The target is a tetratricopeptide repeat protein from Lysobacter.

Target sequence: MTNYYLRQQLDSAIEEINSGSCSVAKGILEPLIRLLVPEAIYLYSTFSVADSESDADFEMRSVSLLNDAAMLGYAPAMYALGTHYESGDVIDRDMNRAEILFSSAAAQGHMRSKFRYGLILLDDQRENSRDKAKSLIREAAEGGVEDAADFLKELEQ

Starting nanobody, numbered sequentially along its chain: QVQLQESGGGLVQAGGSLRLSCTTSGLKINRYAMSWFRQAPGEEREFVGAINVRYGITDYADSVKGRFTISRDNAKNTFYLQMNSLKTEDTAVYYCAANRAAGILRPEQYRYWGQGTQVTVSS

Predicted structure:
Amino acid sequence: MTNYYLRQQLDSAIEEINSGSCSVAKGILEPLIRLLVPEAIYLYSTFSVADSESDADFEMRSVSLLNDAAMLGYAPAMYALGTHYESGDVIDRDMNRAEILFSSAAAQGHMRSKFRYGLILLDDQRENSRDKAKSLIREAAEGGVEDAADFLKELEQ
Amino acid sequence: QVQLQESGGGLVQAGGSLRLSCTTSGLKINRYAMSWFRQAPGEEREFVGAINVRYGITDYADSVKGRFTISRDNAKNTFYLQMNSLKTEDTAVYYCAANRAAGILRPEQYRYWGQGTQVTVSS
């Protein structure tokens, strides 16, 4: 499967997800998931086909798929899994794992992860962490994360 | 039991502003795609805008971009729509909705809905 054909299949699945054709999107993604394509695994974590599973089963499947895609190095999945560990609503809260996931995604240039990682570091009392946190939040703001820009304004007051 | 309740609708002159609130109970708004839809008489429900914090998604309909802003207050479990520079074509019943999945654009993707609040923009 060529990179061009793979991109076409992923784009088609995204279009079907956005239009609400979740059964069609699943059909496109299943062969890509079997090939361990990280974006396909991530995309399937984001929706459920109507009446195919309970909300609780969907949440656990979603976390499992996010873990798989994150282990393959896919930054959007690292971010989403990090928010699960940060909230603790579905899986037990674990800020150490959230920090690792956000810092790994941030290292790949994921802007919202830079903001989340920066906020974690600000809550840390280590001296070096504060300067790094400000740099990360500034980068996220420059990258278009409005929450980060707003946060910087409050810090400079 | 999940409940969504809109408030803040009313009559406003064109060019004016309103802020709609969606108070929620039985769900945490940071776990859901939260959206605003609107419906004018005789028309289908139209996507206005949504946020899904879990996936870092924020989007607005082209017709409202630059005029409407979504925000939230997690402590109050409340979801907002700030509407500026209102036009007569913004007249509709506005609904808040919630979906666990990341899909945001289609009403069929949303499991939980409020009762709606009327916004009327007069010339």
């Amino acid at each position: 499967m060529t990179n061009y054909y793979l991109r076409q299949q992923l784009d088609s699945a995204i279009e079907e997800i956005n239009s609400g054709s979740c059964s069609v999107a699943k059909g496109i993604l299943e062969p890509l998931i079997r090939l361990l394509v990280p974006e396909a695994i991530y995309l399937y974590s984001t929706f459920s086909v109507a009446d195919s599973e309970s909300d609780a089963d969907f949440e656990m499947r979603s976390v499992s798929l996010l873990n798989d895609a994150a282990m393959l190095g896919y930054a959007p999945a690292m971010y989403a899994l990090g928010t699960h560990y940060e909230s603790g609503d579905v899986i037990d809260r674990d800020m150490n794992r959230a920090e690792i996931l956000f810092s790994s995604a941030a290292a790949q240039g994921h802007m919202r992860s830079k903001f989340r990682y920066g906020l974690i570091l600000l809550d840390d009392q280590r001296e070096n962490s504060r300067d790094k946190a400000k740099s990360l939040i500034r980068e996220a703001a420059e990258g278009g994360v409005e929450d980060a820009a707003d946060f910087l304004k409050e810090l400079e007051q | 039991q999940v409940q969504l309740q809109e408030s803040g609708g009313g009559l406003v002159q064109a060019g004016g502003s309103l802020r709609l609130s969606c108070t929620t109970s039985g769900l945490k708004i940071n776990r859901y795609a939260m959206s605003w839809f609107r419906q004018a008489p005789g028309e289908e429900r139209e996507f206005v805008g949504a946020i899904n914090v879990r996936y870092g998604i924020t989007d607005y309909a082209d017709s409202v971009k630059g005029r409407f802003t979504i925000s939230r207050d997690n402590a109050k479990n409340t979801f907002y729509l700030q509407m500026n520079s209102l036009k007569t074509e913004d007249t509709a019943v506005y609904y808040c909705a919630a979906n666990r999945a990341a899909g945001i654009l289609r009403p069929e993707q949303y499991r939980y809905w409020g009762q709606g609040t009327q916004v009327t923009v007069s010339s």

Every structure and binding effect described here is computed, not measured.

## Mutant 1

What do Tyr55Trp/Thr58Leu do in the nanobody's CDR2 loop?

Predicted binding is weaker, so the starting design stays. One swap enlarges an aromatic ring and the other replaces a small polar side chain with a hydrophobic one. Neither design has a reliable placement on the target, so contacts cannot explain the difference.

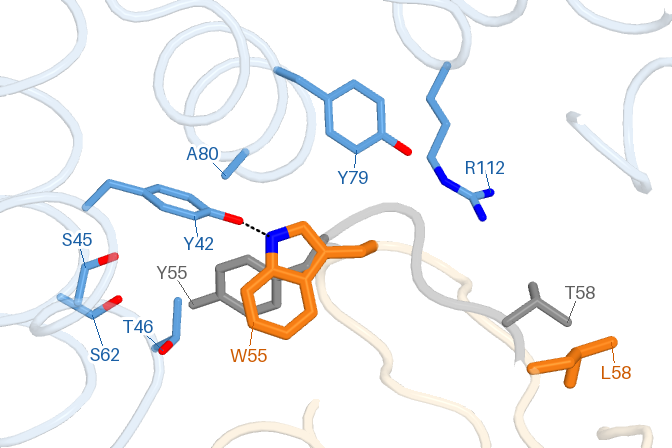
Tyr55Trp/Thr58Leu, with old side chains in gray, new ones in orange and target residues, including Tyr42, Thr46 and Arg112, in blue. The close-ups each come from a single predicted structure, whose polar contacts are dashed; the discussion ignores those that don't recur across predictions.

## Mutant 2

How does the starting design respond to Tyr55Asp/Leu105Ile?

It is predicted to bind more weakly, and the swaps are dropped. CDR2 trades a ring for a negative charge, while a CDR3 side chain changes its branching. With no trustworthy pose before or after, the cause is unclear.

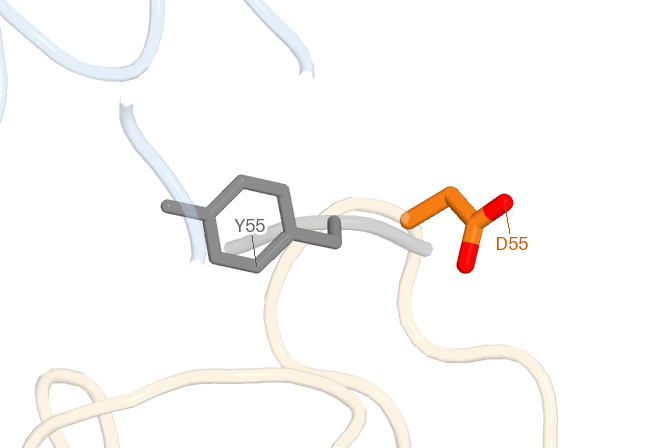
Tyr55Asp, with the old binder laid onto the new pose and no target residue near enough to draw.

## Mutant 3

Does Arg54Lys in CDR2 make a difference?

Yes, predicted binding weakens, and arginine stays. Lysine keeps the charge but lacks arginine's flat, hydrogen-bonding guanidinium group. The complex is too uncertain to show whether that matters.

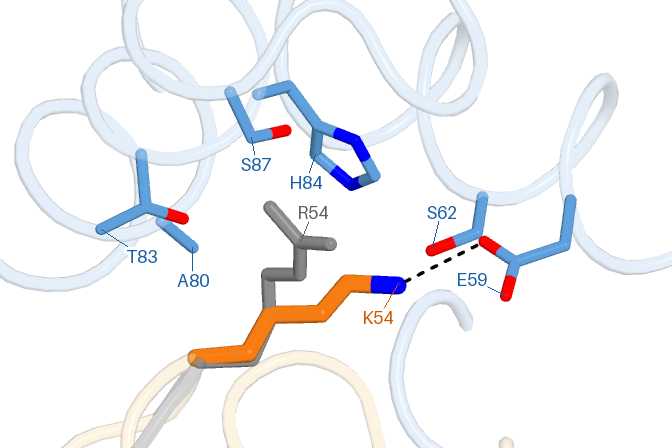
Arg54Lys, with target residues including Glu59, Thr83 and His84.

## Mutant 4

What follows from Ala101Gly/Gly103Ala in CDR3?

Predicted binding is stronger, making this the best design so far. The nanobody now takes a definite pose, with Gly101 grazing target Thr46 and Phe58, and Ala103 grazing target Ile17 and Thr46. Such light contacts suggest that the benefit comes from loop shape, although neither swap can be credited separately.

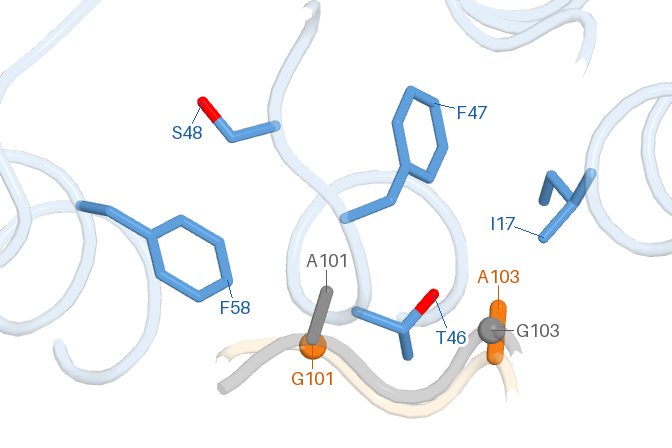
Ala101Gly/Gly103Ala, with target residues including Ile17, Thr46 and Phe58.

## Mutant 5

On that new background, what does Arg100Tyr do in CDR3?

It weakens predicted binding and is not kept. Binder Arg100 lies against target Asp55, Phe58 and Glu59, forming a salt bridge with Glu59. Tyrosine loses the Asp55 contact and replaces the bridge with a hydrogen bond. This acidic patch probably prefers a positive charge, and a new hydrogen bond from binder Asn30 to target Asp89 does not compensate.

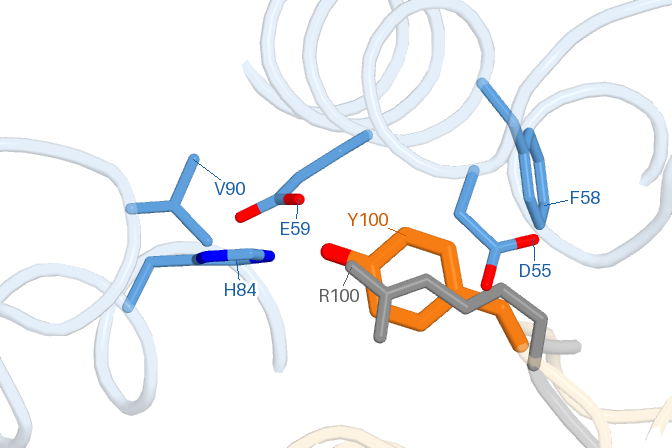
Arg100Tyr, with target residues including Asp55, Phe58 and Glu59.

## Mutant 6

How does Gly56Tyr/Tyr112His compare with the best design so far?

Predicted binding is far weaker, and the pair is discarded. Beforehand, the backbone of binder Gly56 in CDR2 hydrogen-bonds to target Arg112, and binder Tyr112 in CDR3 hydrogen-bonds to target Asp55. Afterwards the nanobody has no dependable placement, and either swap could be responsible.

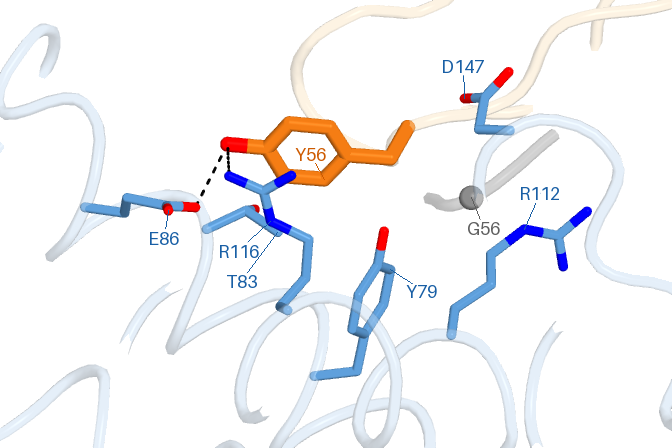
Gly56Tyr, with target residues including Tyr79, Arg112 and Arg116.

## Mutant 7

What about Thr58Pro/Tyr112His?

This pair also gives much weaker predicted binding and is dropped. Binder Thr58 only brushes target Arg112, but proline could distort the CDR2 backbone. Histidine, shorter than tyrosine, might no longer reach target Asp55. The pose becomes uncertain, and the recurrence of Tyr112His makes it a suspect without isolating it.

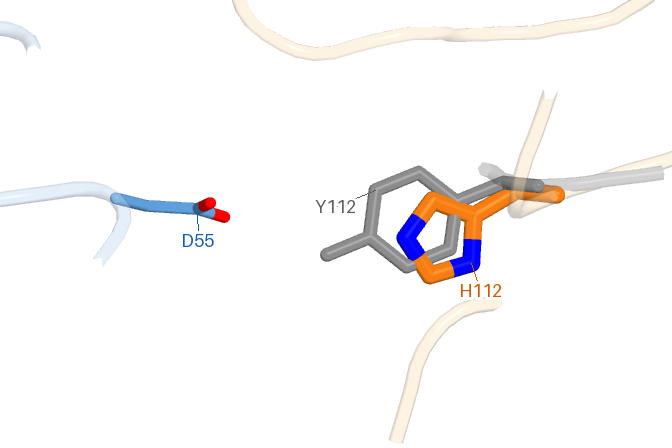
Tyr112His, with target Asp55.

## Mutant 8

What happens with Asn30Leu/Val53Glu, in CDR1 and CDR2?

Predicted binding strengthens, and both swaps are carried forward. Binder Asn30 only skims target Asp89, whereas Leu30 rests against target Ser87. Binder Val53 offers a backbone hydrogen bond to target Tyr79, while Glu53 forms a salt bridge with target Arg116.

Elsewhere, binder Arg100 gains a hydrogen bond to the backbone of the target's own Glu53, and binder Arg54 loses one to target Thr83. The new charge pair is a plausible source of the gain, but Leu30 may contribute.

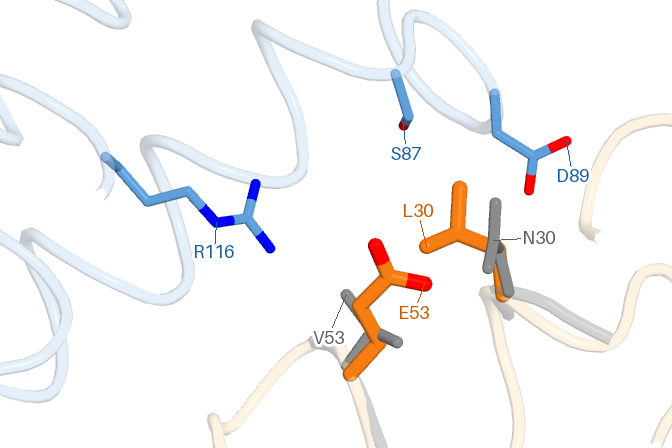
Asn30Leu/Val53Glu, with target Ser87, Asp89 and Arg116.

## Mutant 9

What is the effect of Gly56Phe alone?

Far weaker binding is predicted, so glycine stays. Its backbone hydrogen-bonds to target Arg112, while the mutant cannot be placed with confidence. Together with the earlier tyrosine here, this suggests that CDR2 lacks room for a ring or needs a backbone shape that glycine adopts easily.

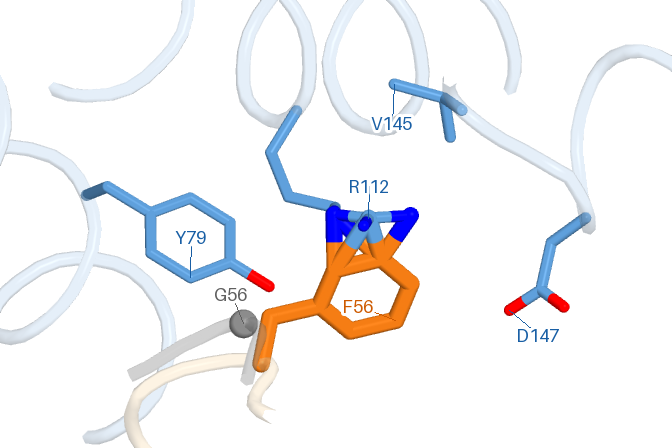
Gly56Phe, with target Tyr79, Arg112, Val145 and Asp147.

## Mutant 10

How does Lys28Glu/Arg31Lys in CDR1 fare?

Its predicted binding is weaker, and neither swap is kept. Binder Lys28 and Arg31 each form a salt bridge with target Asp89. Glu28 makes no lasting contact, plausibly because like charges repel, and Lys31 keeps its bridge but loses arginine's hydrogen bond to the Asp89 backbone.

Other contacts shift too, complicating that reading. Binder Arg72 gains a salt bridge with target Asp147, while binder Leu30 leaves target Ser87 and binder Arg100 loses a hydrogen bond to target Ser48.

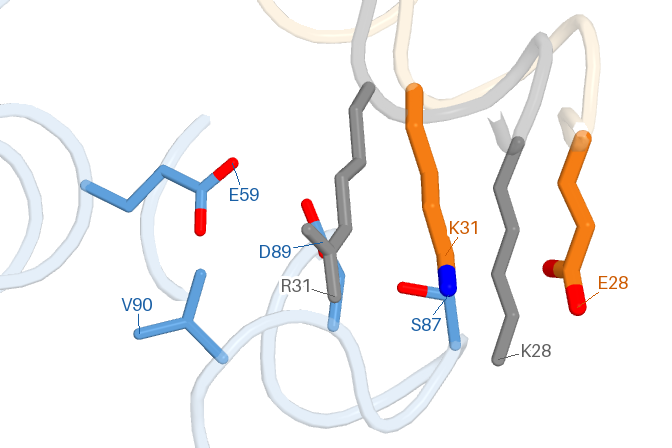
Lys28Glu/Arg31Lys, with target Glu59, Ser87, Asp89 and Val90.

## Mutant 11

What comes of Asn52Ser/Ala102Ser?

Predicted binding is much weaker, the pose turns unreliable, and the swaps are dropped. Binder Asn52 has no stable target contact, though it may support CDR2. Binder Ala102 in CDR3 nestles against target Thr46, their backbones hydrogen-bonded. An added hydroxyl might disturb that close fit, but the two effects cannot be separated.

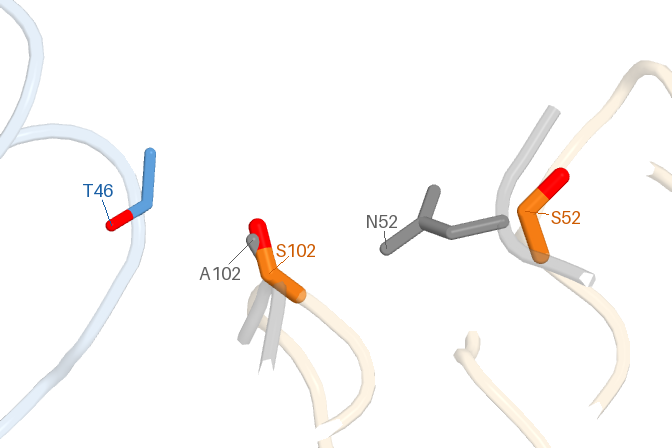
Asn52Ser/Ala102Ser, with target Thr46.

## Mutant 12

What does Arg54Gly/Tyr55Asn do in CDR2?

It makes predicted binding far weaker and is set aside. Binder Arg54 lies against target His84 and hydrogen-bonds to it, while its backbone bonds to target Thr83. Binder Tyr55 sits among target Tyr42, Thr46 and Ala80, hydrogen-bonding to the Ser45 backbone. Shrinking both side chains probably removes much of this fit, and no clear pose remains.

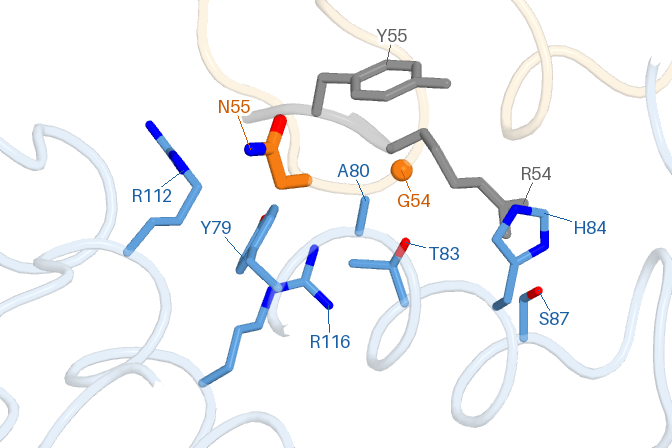
Arg54Gly/Tyr55Asn laid onto the earlier design's pose, with target residues including Ala80, Thr83 and His84.

## Mutant 13

Does Ile57Leu/Thr58Ile make a difference?

Predicted binding is about the same, so the best design so far stands. Neither original CDR2 residue holds a steady contact in this design. Leu57 adds none and Ile58 merely grazes target Arg112, which may explain the tolerance.

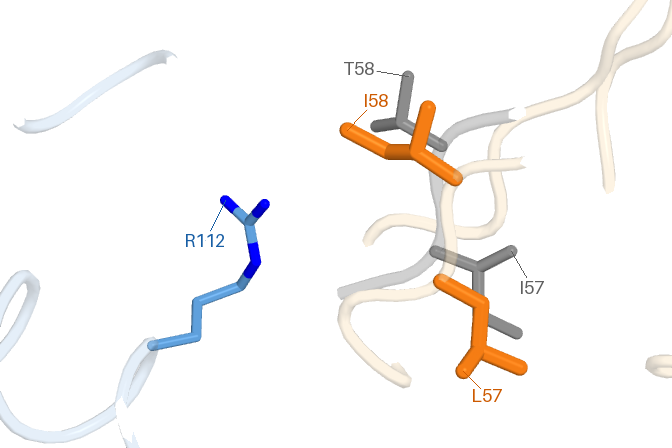
Ile57Leu/Thr58Ile, with target Arg112.

## Mutant 14

Where does Leu30Ser/Tyr55Asp lead?

It leads to far weaker predicted binding and is discarded. Binder Leu30 rests on target Ser87, and binder Tyr55 fits against target Tyr42, Thr46 and Ala80, but the mutant has no reliable pose. A short, charged aspartate seems ill suited to replace that ring, though the serine may share the blame.

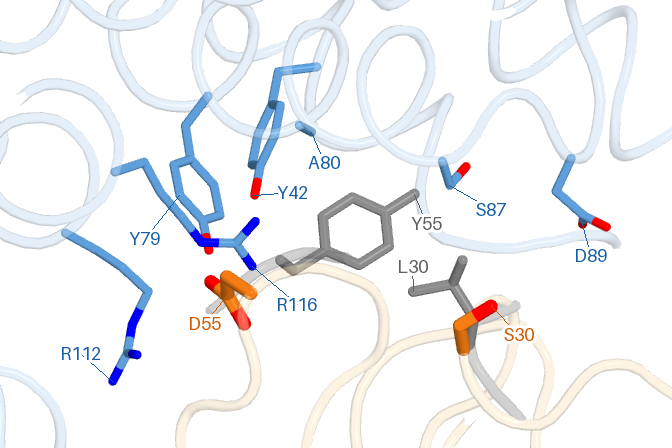
Leu30Ser/Tyr55Asp laid onto the earlier design's pose, with target residues including Tyr42, Ala80 and Ser87.

## Mutant 15

What is the effect of Gly101Asn in CDR3?

Stronger binding is predicted, and this becomes the best design so far. Where glycine only brushes target Thr46 and Phe58, asparagine lies against target Phe47 and hydrogen-bonds to the Ser48 backbone. Its amide probably provides a grip that neither glycine nor the original alanine can.

Binder Tyr55 also gains a hydrogen bond to target Ser45. The improvement comes despite binder Leu30 leaving target Ser87 and binder Arg100 losing its bond to the backbone of target Glu53.

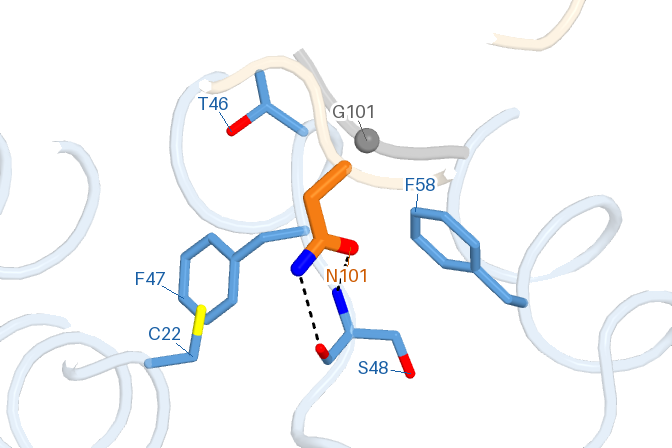
Gly101Asn, with target residues including Thr46, Phe47 and Ser48.

## Mutant 16

How does this design respond to Arg100Tyr/Gln109Glu in CDR3?

Predicted binding becomes much weaker, and both swaps are dropped. Binder Tyr100 still touches target Phe58 but loses arginine's salt bridge with target Asp55 and hydrogen bond to Ser48. Binder Glu109 loses glutamine's bond to the backbone of target Asn18.

Other contacts rearrange, with binder Lys28 losing its bridge to target Asp89 and binder Arg31 replacing Arg54 as the salt-bridge partner of target Glu59. Both swaps make the binder more negative, which probably suits this largely acidic surface poorly.

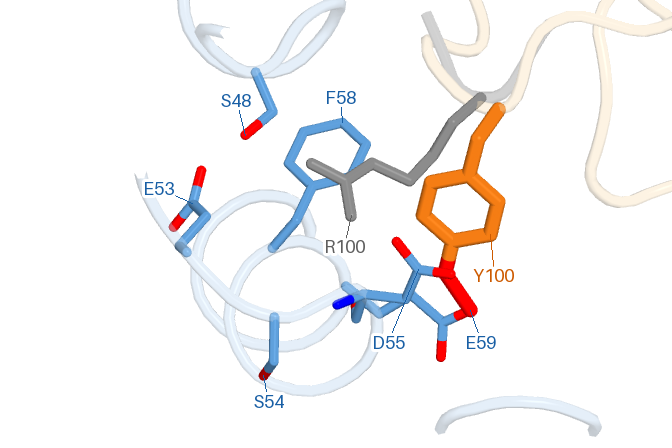
Arg100Tyr, with target residues including Ser48, Asp55 and Phe58.

## Mutant 17

What happens with Arg54Thr/Arg106Gln?

Predicted binding is essentially unchanged, and the swaps are not adopted. Binder Thr54 gives up arginine's salt bridge with target Glu59 and hydrogen bond to His84, but fits against target Ala80 and His84 and hydrogen-bonds to Thr83. Binder Gln106 in CDR3 loses a bond to the backbone of target Ser19.

Meanwhile, binder Lys28 and Arg31 exchange their bridges to target Asp89 for contacts around target Ser45, Phe58 and Glu59. The gains appear to offset the losses.

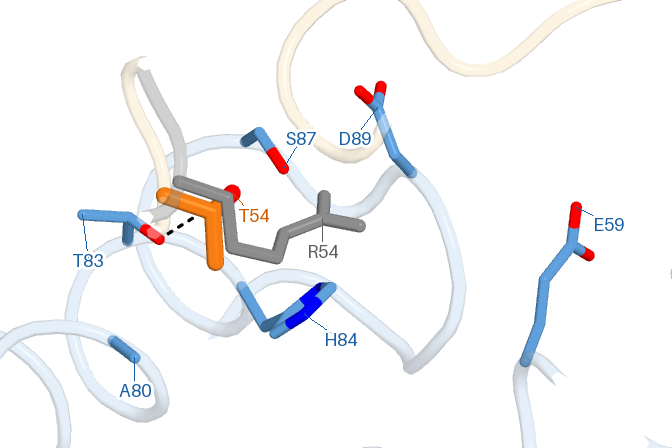
Arg54Thr, with target residues including Glu59, Ala80, Thr83 and His84.

## Mutant 18

How does Arg54Phe/Tyr55Phe compare?

It is predicted to bind far more weakly and is not kept. Binder Tyr55 hydrogen-bonds to target Ser45 and Ser62, and binder Arg54 makes polar contacts with target Glu59 and His84. Phenylalanine supplies bulk without those polar groups, which may be why no convincing pose remains. Either swap could be the main cause.

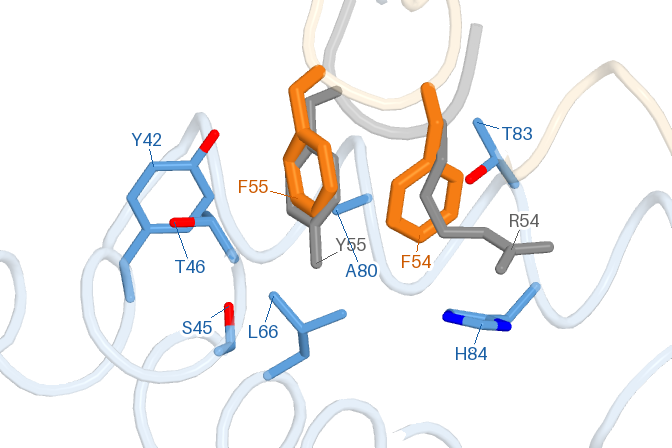
Arg54Phe/Tyr55Phe, with target residues including Tyr42, Ser45 and His84.

## The resulting design

The best design overall is mutant 15, which differs from the start by Asn30Leu/Val53Glu/Ala101Asn/Gly103Ala. Its predicted binding is far stronger than the starting nanobody's, and its interface is modelled with moderate confidence.

Final sequence: QVQLQESGGGLVQAGGSLRLSCTTSGLKILRYAMSWFRQAPGEEREFVGAINERYGITDYADSVKGRFTISRDNAKNTFYLQMNSLKTEDTAVYYCAANRNAAILRPEQYRYWGQGTQVTVSS

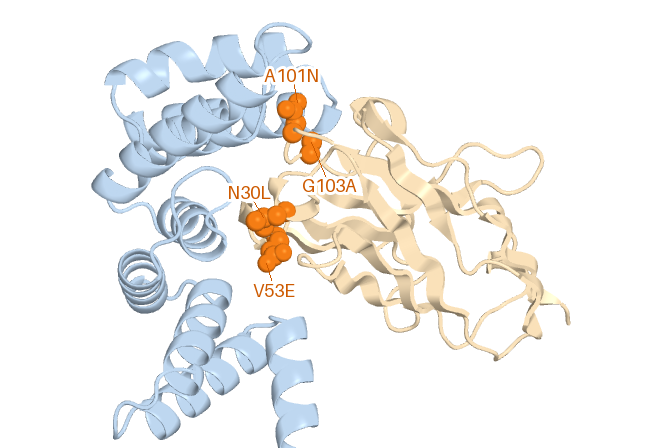
The final complex, with the target in pale blue, the binder in pale orange and side chains that differ from the start as orange spheres.

## What the target wants

In CDR2, the predictions favor an acid at binder position 53 facing target Arg116, and glycine at 56 beside target Arg112. Tyrosine at 55 offers a ring for packing and a hydroxyl for target Ser45 and Ser62. Every mutant replacing it has weaker predicted binding, though each carries another swap. Position 54 seems to suit a side chain that both packs and hydrogen-bonds, such as arginine or threonine.

In CDR3, they favor arginine at 100 against target Asp55 and Phe58, asparagine at 101 reaching the target's Ser48 backbone, and small alanines at 102 and 103 against target Thr46 and Ile17. In CDR1, they favor positive side chains at 28 and 31 near target Asp89 and Glu59, although the exact pairing can shift.

The predictions argue against a bulky ring at binder position 56, replacing the charge at 100 with tyrosine, shrinking 54 and 55 together or stripping their polar groups, and probably acids at 28 and 109.